Mutating an antibody against a Shewanella PilZ domain

The starting design is an antibody Fv that sits against the strands of a PilZ domain-containing protein from Shewanella.

Target sequence: MGDDNVESFKERRTSLRVDLESEEVRLGWQDKDEQLRTDTATCVDLSRKGLLFEYRQPFPQGALVEVTFNSGSDAQNTVKGQVCRCTESQTGYRIALQLF

Starting design: VH: DVQLQESGPSLVKPSQTLSLTCSVTGDSITNNAWSWIRKFPGNRLEYMGYVANGDGAYYNPSLKSRISITRDTSKNQYYLDLNSVTTEDTATYYCANIFGQYWGQGTLVTVSA VL: DIVLTQSPATLSVTPGNSVSLSCRASQSIEYKLHWYQQKSHESPRLLIKYASERESGIPSRFRGRGRGTRFRLSINSVETEDFGMYFCQQDATAHFTFGGGTKLEIK

Structure prediction before any mutation:
């Protein structure tokens, strides 16, 4: 993957982010009381190393989060990661995961 | 390819501390969370705990008073320290990432006087 | 603690036949149930994650299903390389636990 692939990847990544269009995903995590939580959220951006989603509540840095695409279908795919950034937005929070 | 390798003593005396190292190659340990699992004689598996970024750790409640899992990002290694061992701690110890995609080969540790 | 009960403890099968292994959780773990294979003198190998998602490189003859408290691992047309121990594991709470295992052996 030379320099041409790097430029193509950046271009495709930018295009991928636009093409992802607010996809609904299922979140899974454990709260501070170790209770299992499940809810839906909006995936804003997805790359090989990271996932950005919007949700109505914040997540602490370091929290482990599961994100499921296409829940309940034979195309279902679950990724896991750790929260590396959480910032406020006008409608809630934007949470960045470093994917494992 | 991510690879994990356990190292440390194969024999530890009762009341001593069992100390093991997991060396990770093929990726930075900051890209995952890392666990220790042990297998007792008789094929019973026990999850011991994990360590994650920010050096946050989770420990199995039955071990919480005796266990420490730490990491050194500059060496790309993480560690198990289990204090005050007894013969009941004899097991094969495995390092693995938290979600079980990568495992070391395992190392048998015998606790014996 | 969430207790995972696997049955049967031992399952004898002739290669080519199909089997089904059971894992029951003491409380609902939704779909947070994972299956591992461990052959003699080897490390555990992740087969199925989240009840039904096959890990990369796992043959399609391995299929998982279940939700809540009852889970099954099916192996269609068992091959000689499939003999060994099978463990279920849950991560629904921070205290991850394993089942006691099912030994799959040649009949």
């Amino acid at each position: 993957m030379g320099d041409d692939n790097v430029e193509s990847f950046k271009e495709r990544r930018t295009s991928l982010r636009v093409d992802l269009e607010s996809e609904e995903v299922r979140l899974g995590w454990q709260d501070k009381d170790e209770q299992l939580r499940t809810d839906t959220a909006t995936c804003v951006d997805l790359s090989r190393k990271g996932l950005l989603f919007e949700y109505r509540q914040p997540f602490p840095q370091g929290a482990l989060v599961e994100v499921t695409f296409n829940s309940g279908s034979d195309a279902q795919n679950t990724v896991k990661g750790q929260v590396c950034r959480c910032t406020e937005s006008q409608t809630g929070y934007r949470i960045a995961l470093q994917l494992f | 390819d991510v690879q994990l390798q356990e190292s440390g003593p194969s024999l530890v005396k009762p009341s001593q501390t069992l100390s093991l190292t997991c060396s990770v190659t093929g990726d930075s340990i900051t890209n995952n969370a890392w666990s220790w699992i042990r297998k007792f004689p008789g094929n019973r598996l026990e999850y011991m705990g994990y360590v994650a970024n920010g050096d946050g750790a989770y420990y199995n409640p039955s071990l919480k008073s005796r266990i420490s899992i730490t990491r050194d990002t500059s060496k790309n290694q993480y560690y198990l320290d289990l204090n005050s061992v007894t013969t009941e701690d004899t097991a094969t110890y495995y390092c693995a990432n938290i979600f079980g995609q990568y495992w070391g080969q395992g190392t048998l540790v015998t606790v014996s006087a | 603690d969430i207790v995972l009960t696997q049955s049967p403890a031992t399952l004898s099968v002739t290669p080519g036949n199909s089997v089904s292994l059971s894992c029951r959780a003491s409380q609902s773990i939704e779909y947070k149930l994972h299956w591992y294979q461990q052959k003699s003198h080897e490390s555990p190998r992740l087969l199925i994650k989240y009840a039904s998602e096959r890990e990369s490189g796992i043959p399609s003859r391995f299929r998982g299903r279940g939700r809540g408290t009852r889970f099954r691992l099916s192996i269609n047309s068992v091959e000689t390389e499939d003999f060994g121990m099978y463990f279920c594991q849950q991560d629904a709470t921070a205290h991850f636990t394993f089942g006691g295992g099912t030994k799959l052996e040649i009949k």

Residues are numbered sequentially along each chain, rather than by an antibody scheme. The structures are computed, not measured, so every effect on binding is a prediction.

Heavy-chain N31 and N53 hydrogen-bond to target Q98 and Q82, respectively, while heavy-chain N32 and I98 rest against target F100, and heavy-chain Y50 against target L64. Light-chain Y31 meets target R26, and light-chain Y50 and E53 cover target E66 and Q76 to T78. Salt bridges join light-chain K32 to target E66 and light-chain D91 to target K80. Each candidate is compared with the parent sequence, the best design up to that point.

Candidate 1. Heavy-chain A52L with light-chain E55V is predicted to strengthen binding. Neither original residue holds a steady contact. The longer leucine, in CDR-H2, just reaches target G62, L64 and Q82, while the valine makes no lasting contact. Light-chain K49 gains hydrogen bonds to target N77 and T78, although heavy-chain Y50 and N53 lose contacts. Neither mutation can be credited alone, and both enter the parent sequence.

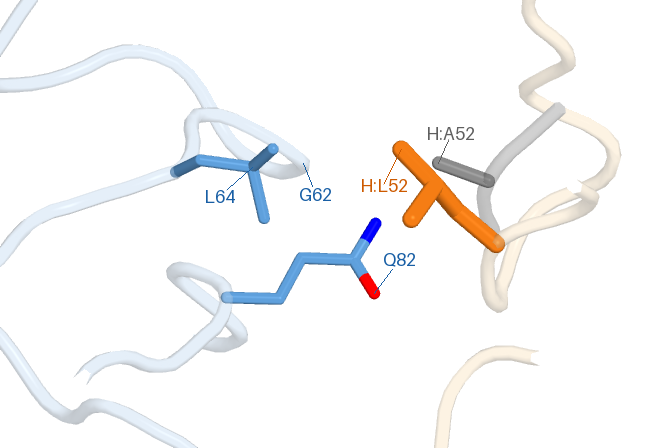
Heavy-chain A52L beside target G62, L64 and Q82, with the old side chain gray, the new one orange and target residues blue. Dashes in these pictures mark polar contacts in a single prediction; some don't hold up in repeat predictions, and the text doesn't count them.

Candidate 2. With heavy-chain N53L/G54D, predicted binding is improved. Leucine gives up the asparagine's hydrogen bond to target Q98, but keeps the backbone bond to Q82 and lies against Q82, Q98 and F100. Aspartate adds a hydrogen bond to target Q82 where glycine offered no contact. The pair plausibly combines nonpolar burial with a polar anchor, and both are carried forward.

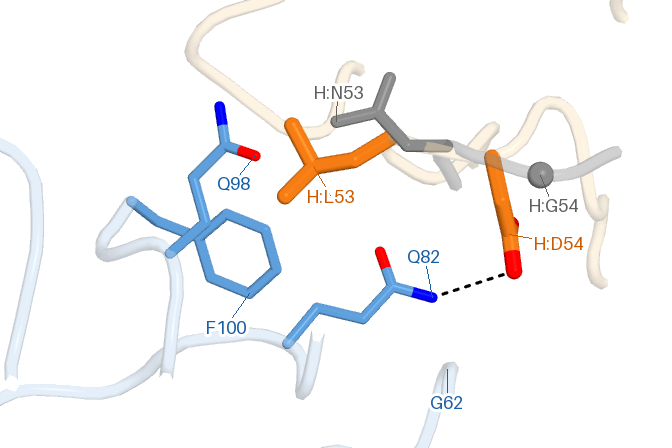
Heavy-chain N53L/G54D with target Q82, Q98 and F100.

Candidate 3. Heavy-chain I98T leaves predicted binding essentially unchanged. Isoleucine in CDR-H3 rests on target F100, whereas the smaller, more polar threonine has no persistent contact. This particular contact therefore seems to contribute little. The parent sequence keeps I98.

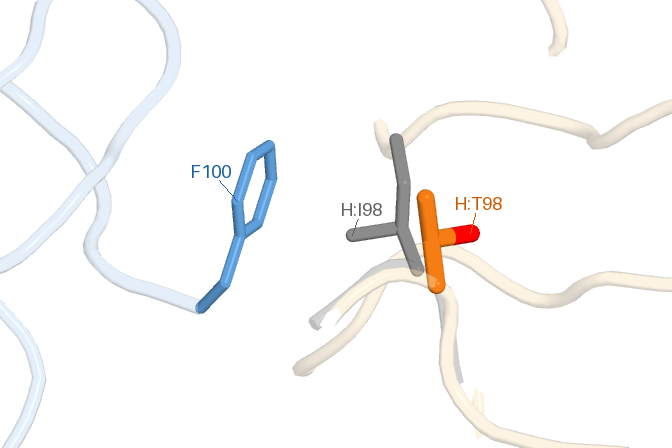
Heavy-chain I98T near target F100.

Candidate 4. Heavy-chain D54S is predicted to weaken binding greatly. Serine only grazes target Q82, losing the aspartate's hydrogen bond, and the neighboring heavy-chain L52 loses its packing there too. A new bond from heavy-chain N31 to target Q98 does not compensate. Serine may be too short, or too weak an acceptor, to hold the glutamine. D54 stays.

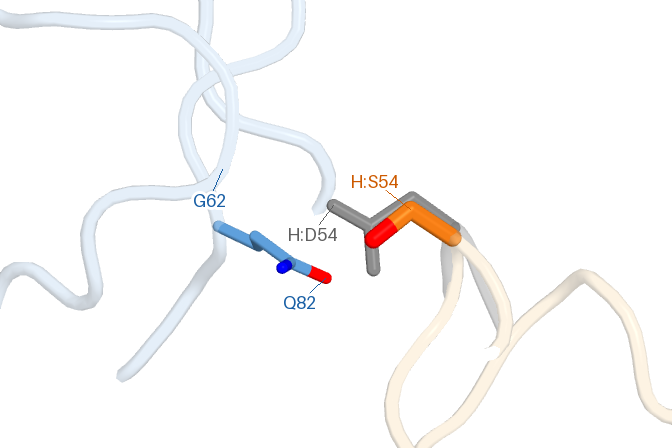
Heavy-chain D54S with target G62 and Q82.

Candidate 5. Heavy-chain L52R with light-chain D91N ranks far worse. Arginine skims target Q82 where leucine packed against it, and neutral asparagine in CDR-L3 loses the salt bridge to target K80. The pose shifts, and heavy-chain D54 loses its hydrogen bond. Removing the like-charge approach of light-chain D91 to target E66 apparently cannot offset these losses. Neither mutation is kept.

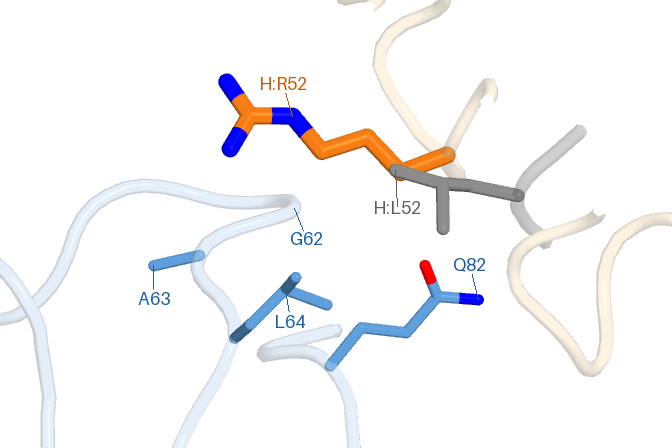
Heavy-chain L52R with target G62, L64 and Q82.

Candidate 6. Heavy-chain D54N is predicted to be harmful. Asparagine is nearly the same shape as aspartate, yet it merely brushes target G62 and Q82 and forms no hydrogen bond to Q82. Together with the larger loss for serine, this suggests that the charged carboxylate, a strong acceptor for the glutamine amide, matters beyond size alone. Aspartate is retained.

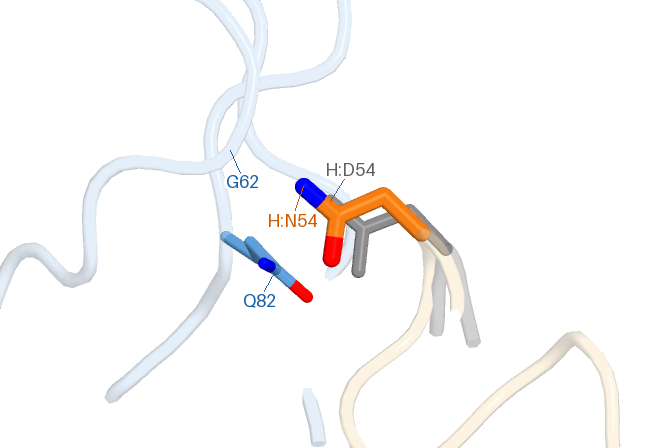
Heavy-chain D54N with target G62 and Q82.

Candidate 7. Heavy-chain L52A with light-chain Y31F is predicted to destabilize the complex severely. Alanine scarcely reaches target Q82, and the heavy-chain D54 bond to it disappears. In CDR-L1, tyrosine lies against target R26 and hydrogen-bonds to E66, but phenylalanine, lacking the hydroxyl, holds neither contact. Both chains lose contacts, so the cost cannot be apportioned. The parent sequence stands.

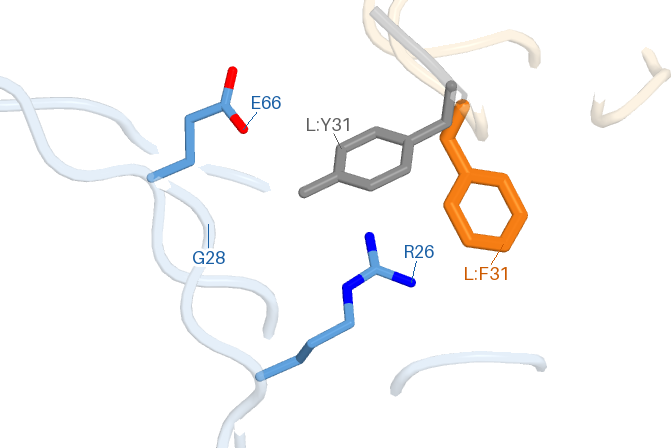
Light-chain Y31F with target R26, G28 and E66.

Candidate 8. Predicted binding is sharply reduced by heavy-chain L52M/L53A. Methionine settles against target L64 instead of Q82. Alanine loses the leucine's backbone hydrogen bond to target Q82 and its packing across Q82, Q98 and F100. A methyl group probably cannot fill that surface, though the methionine may share the blame. Both leucines remain.

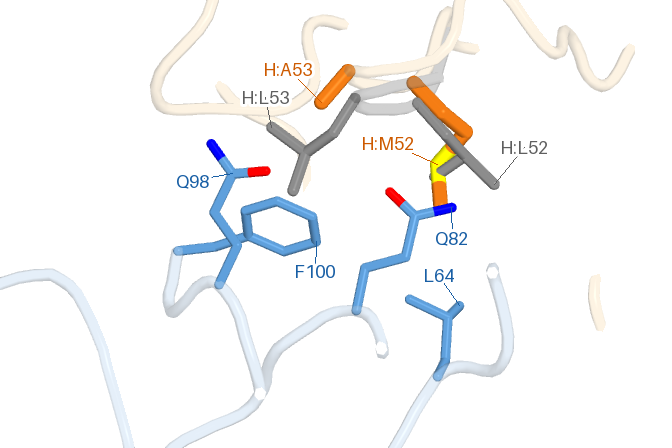
Heavy-chain L52M/L53A with target L64, Q82, Q98 and F100.

Candidate 9. Heavy-chain T30R/L52I ranks much worse. The backbone hydrogen bond from position 30 moves from target Q98 to Q82, and isoleucine contacts target G62 rather than Q82. In the altered pose, heavy-chain L53 leaves its patch for target Q61 and C84. Either the long arginine or the branching of isoleucine near the backbone could displace the loops. The pair is discarded.

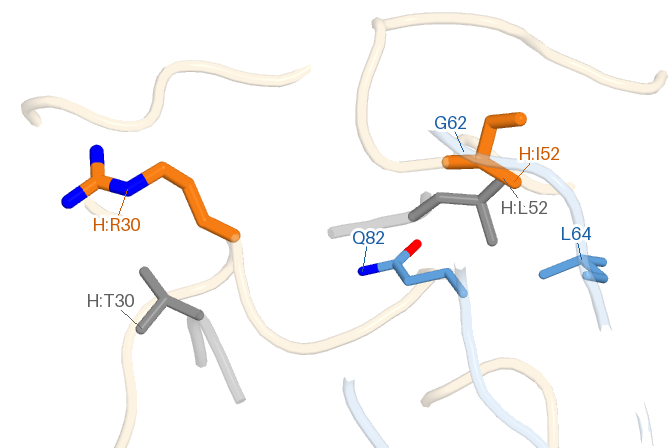
Heavy-chain T30R/L52I with target G62, L64 and Q82.

Candidate 10. Heavy-chain L53D with light-chain Y31F is predicted to weaken binding substantially. Aspartate preserves the backbone bond to target Q82 but none of the leucine's packing, and a charge is probably ill suited beside the ring of target F100. Phenylalanine again loses the tyrosine's contacts with target R26 and E66. Either change could account for the result, and neither is adopted.

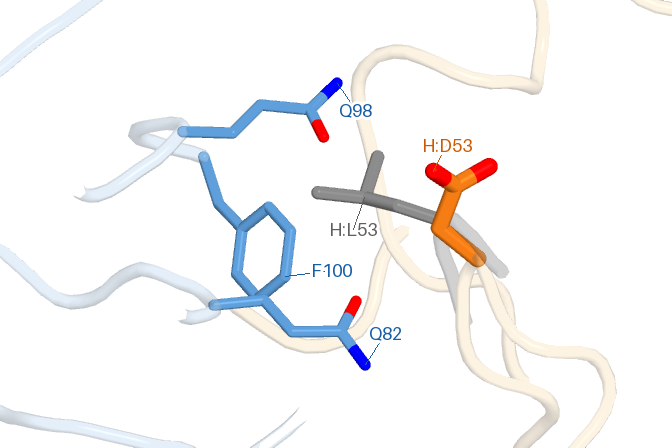
Heavy-chain L53D with target Q82, Q98 and F100.

Candidate 11. Light-chain Y31H/Y50R ranks far below the parent sequence. The two tyrosines hydrogen-bond to target E66, with Y31 also resting on target R26 and Y50, in CDR-L2, on target E66 and T78. Their replacement yields no reliable model of the complex, so the new side chains cannot be assigned contacts. The tyrosines stay.

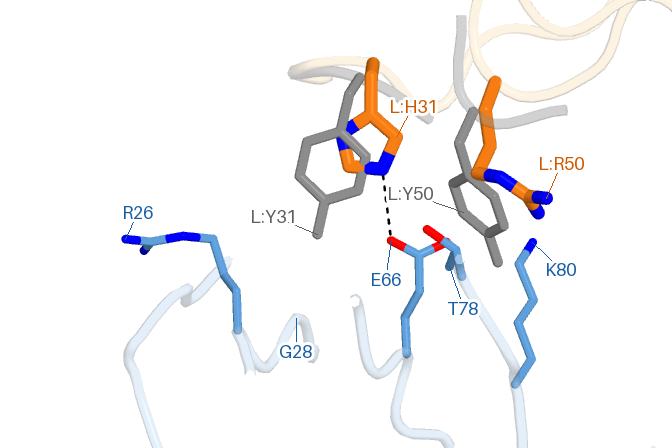
Light-chain Y31H/Y50R with target R26, E66, T78 and K80.

Candidate 12. Light-chain Y50K alone is predicted to be very harmful. Again the binding pose is too uncertain to interpret. A positive charge might seem a good partner for target E66, but a flexible lysine lacks the broad ring that covers target E66 and T78. Loss of that ring could explain the arginine result as well. Y50 is retained.

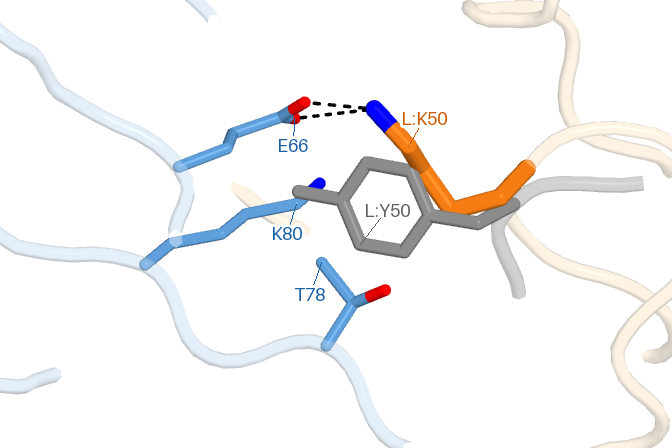
Light-chain Y50K with target E66, T78 and K80.

Candidate 13. Light-chain F96Y is predicted to stabilize the complex. Phenylalanine in CDR-L3 has no steady contact, but the added hydroxyl lets tyrosine hydrogen-bond to target K80, the likely source of the gain. Light-chain Y50 meanwhile loses its hydrogen bond to target E66, suggesting that its ring matters more than that bond. Y96 joins the parent sequence.

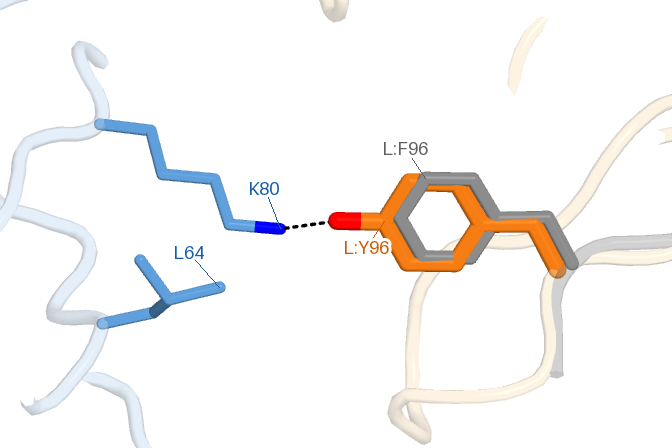
Light-chain F96Y with target L64 and K80.

Candidate 14. With heavy-chain F99E and light-chain E53Y, predicted binding is greatly reduced. Phenylalanine in CDR-H3 packs against target V79, K80 and F100, whereas glutamate only skims the last two. Tyrosine loses the light-chain glutamate's hydrogen bonds to target Q76 and T78, and the antibody moves. The likely cause is charge placed on a packing surface, bulk placed in a polar network, or both. Neither mutation is kept.

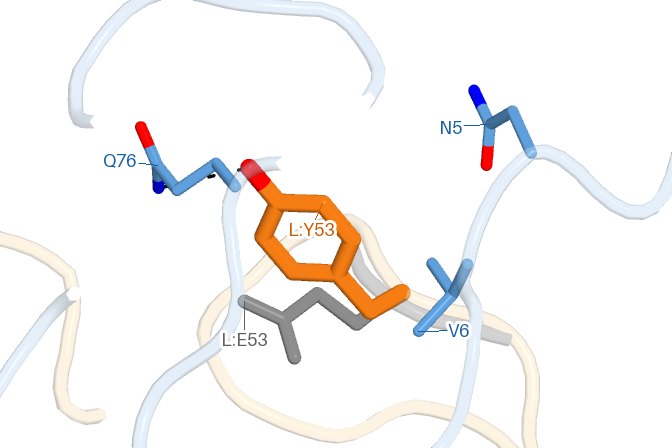
Light-chain E53Y with target N5, V6 and Q76, the old binder overlaid on the new pose.

Candidate 15. Heavy-chain L53V with light-chain A92K ranks much worse. The shorter valine keeps the backbone bond to target Q82 and contact with Q98, but no longer packs against Q82 or F100. Lysine retains the alanine's contact with target L36 and adds a backbone bond to Q30, while light-chain T93 loses its packing on Q30. Reduced coverage by valine may contribute, although it is not isolated. The parent sequence stands.

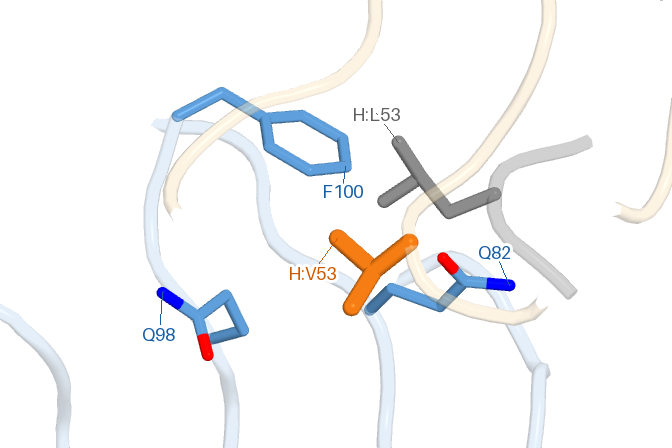
Heavy-chain L53V with target Q82, Q98 and F100.

Candidate 16. Heavy-chain Y50L/L52P is predicted to destabilize the complex markedly. Neither side chain at position 50 holds a target contact. Proline loses the leucine's packing against target L64 and Q82, and heavy-chain D54 again loses its hydrogen bond. Proline may distort CDR-H2, though an indirect effect of Y50L remains possible. Both are set aside.

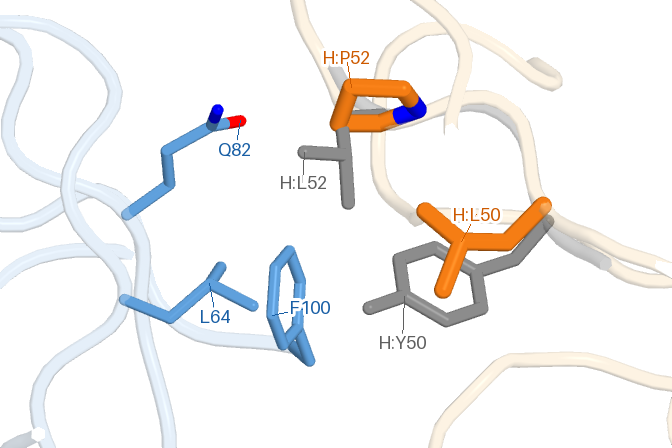
Heavy-chain Y50L/L52P with target L64, Q82 and F100.

Candidate 17. Light-chain V55A/A92L is predicted to weaken binding. Position 55 stays out of steady contact. At position 92, leucine trades the alanine's packing on target L36 for a backbone bond to Q30, and the pose shifts. As with lysine here, light-chain K32 and T93 lose packing contacts, hinting that a larger side chain disturbs its neighbors. V55 and A92 remain.

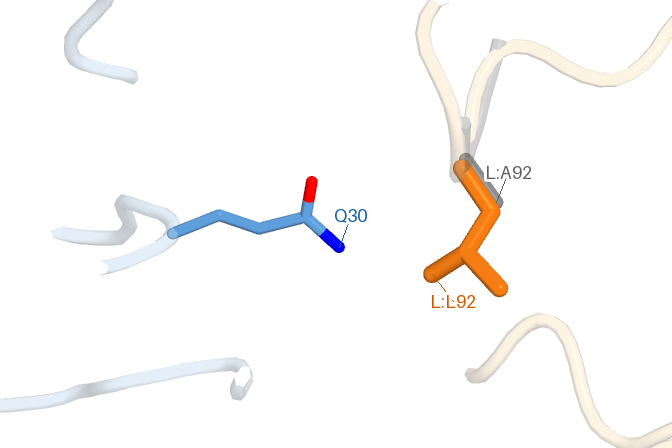
Light-chain A92L near target Q30, the old binder overlaid on the new pose.

Candidate 18. Heavy-chain A33Y with light-chain K32N ranks far worse. Alanine in CDR-H1 touches target F100, while tyrosine also covers Q82 and Q98 and hydrogen-bonds to Q82. However, the pose changes and heavy-chain L52, L53 and D54 each lose a contact, as though crowded out. Asparagine also replaces the salt bridge to target E66 with a neutral hydrogen bond. The pair is not adopted.

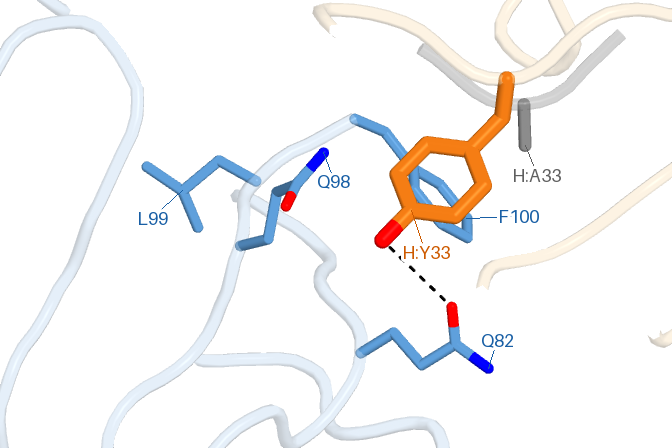
Heavy-chain A33Y with target Q82, Q98, L99 and F100.

The best design overall is candidate 13, carrying heavy-chain A52L/N53L/G54D and light-chain E55V/F96Y. It ranks far better than the starting design, and its interface is predicted with confidence.

Final design: VH: DVQLQESGPSLVKPSQTLSLTCSVTGDSITNNAWSWIRKFPGNRLEYMGYVLLDDGAYYNPSLKSRISITRDTSKNQYYLDLNSVTTEDTATYYCANIFGQYWGQGTLVTVSA VL: DIVLTQSPATLSVTPGNSVSLSCRASQSIEYKLHWYQQKSHESPRLLIKYASERVSGIPSRFRGRGRGTRFRLSINSVETEDFGMYFCQQDATAHYTFGGGTKLEIK

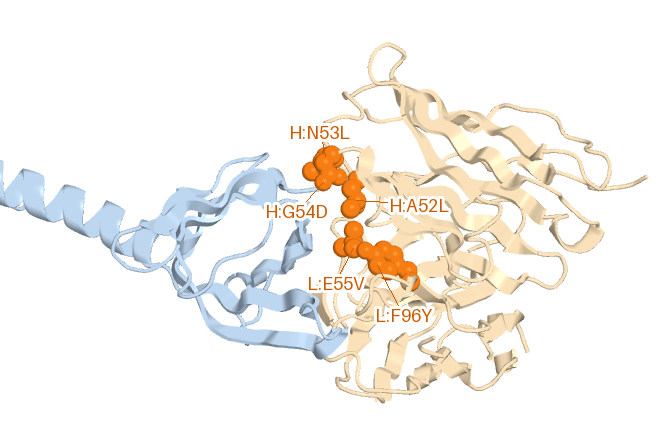
The final complex, with the target pale blue, the binder pale orange and side chains that differ from the start as orange spheres.

On the heavy chain, the predictions favor nonpolar packing beside a polar anchor. Leucines at 52 and 53 cover target L64, Q82, Q98 and F100, aspartate at 54 hydrogen-bonds to target Q82, and aromatic F99 lies against target V79, K80 and F100. Position 98 tolerates threonine.

On the light chain, they favor tyrosine at 50 over target E66 and T78, at 96 for a hydrogen bond to target K80, and at 31 against target R26. Light-chain K32 and D91 supply opposite charges for target E66 and K80, while light-chain K49 and E53 hydrogen-bond along target Q76 to T78.

The clearest changes to avoid are serine or asparagine at heavy-chain 54 and lysine at light-chain 50, each tested alone. With evidence only from paired mutations, the predictions also disfavor replacing either heavy-chain leucine, F99 or light-chain Y31 and E53, neutralizing the salt bridges, and enlarging the alanines at heavy-chain 33 and light-chain 92.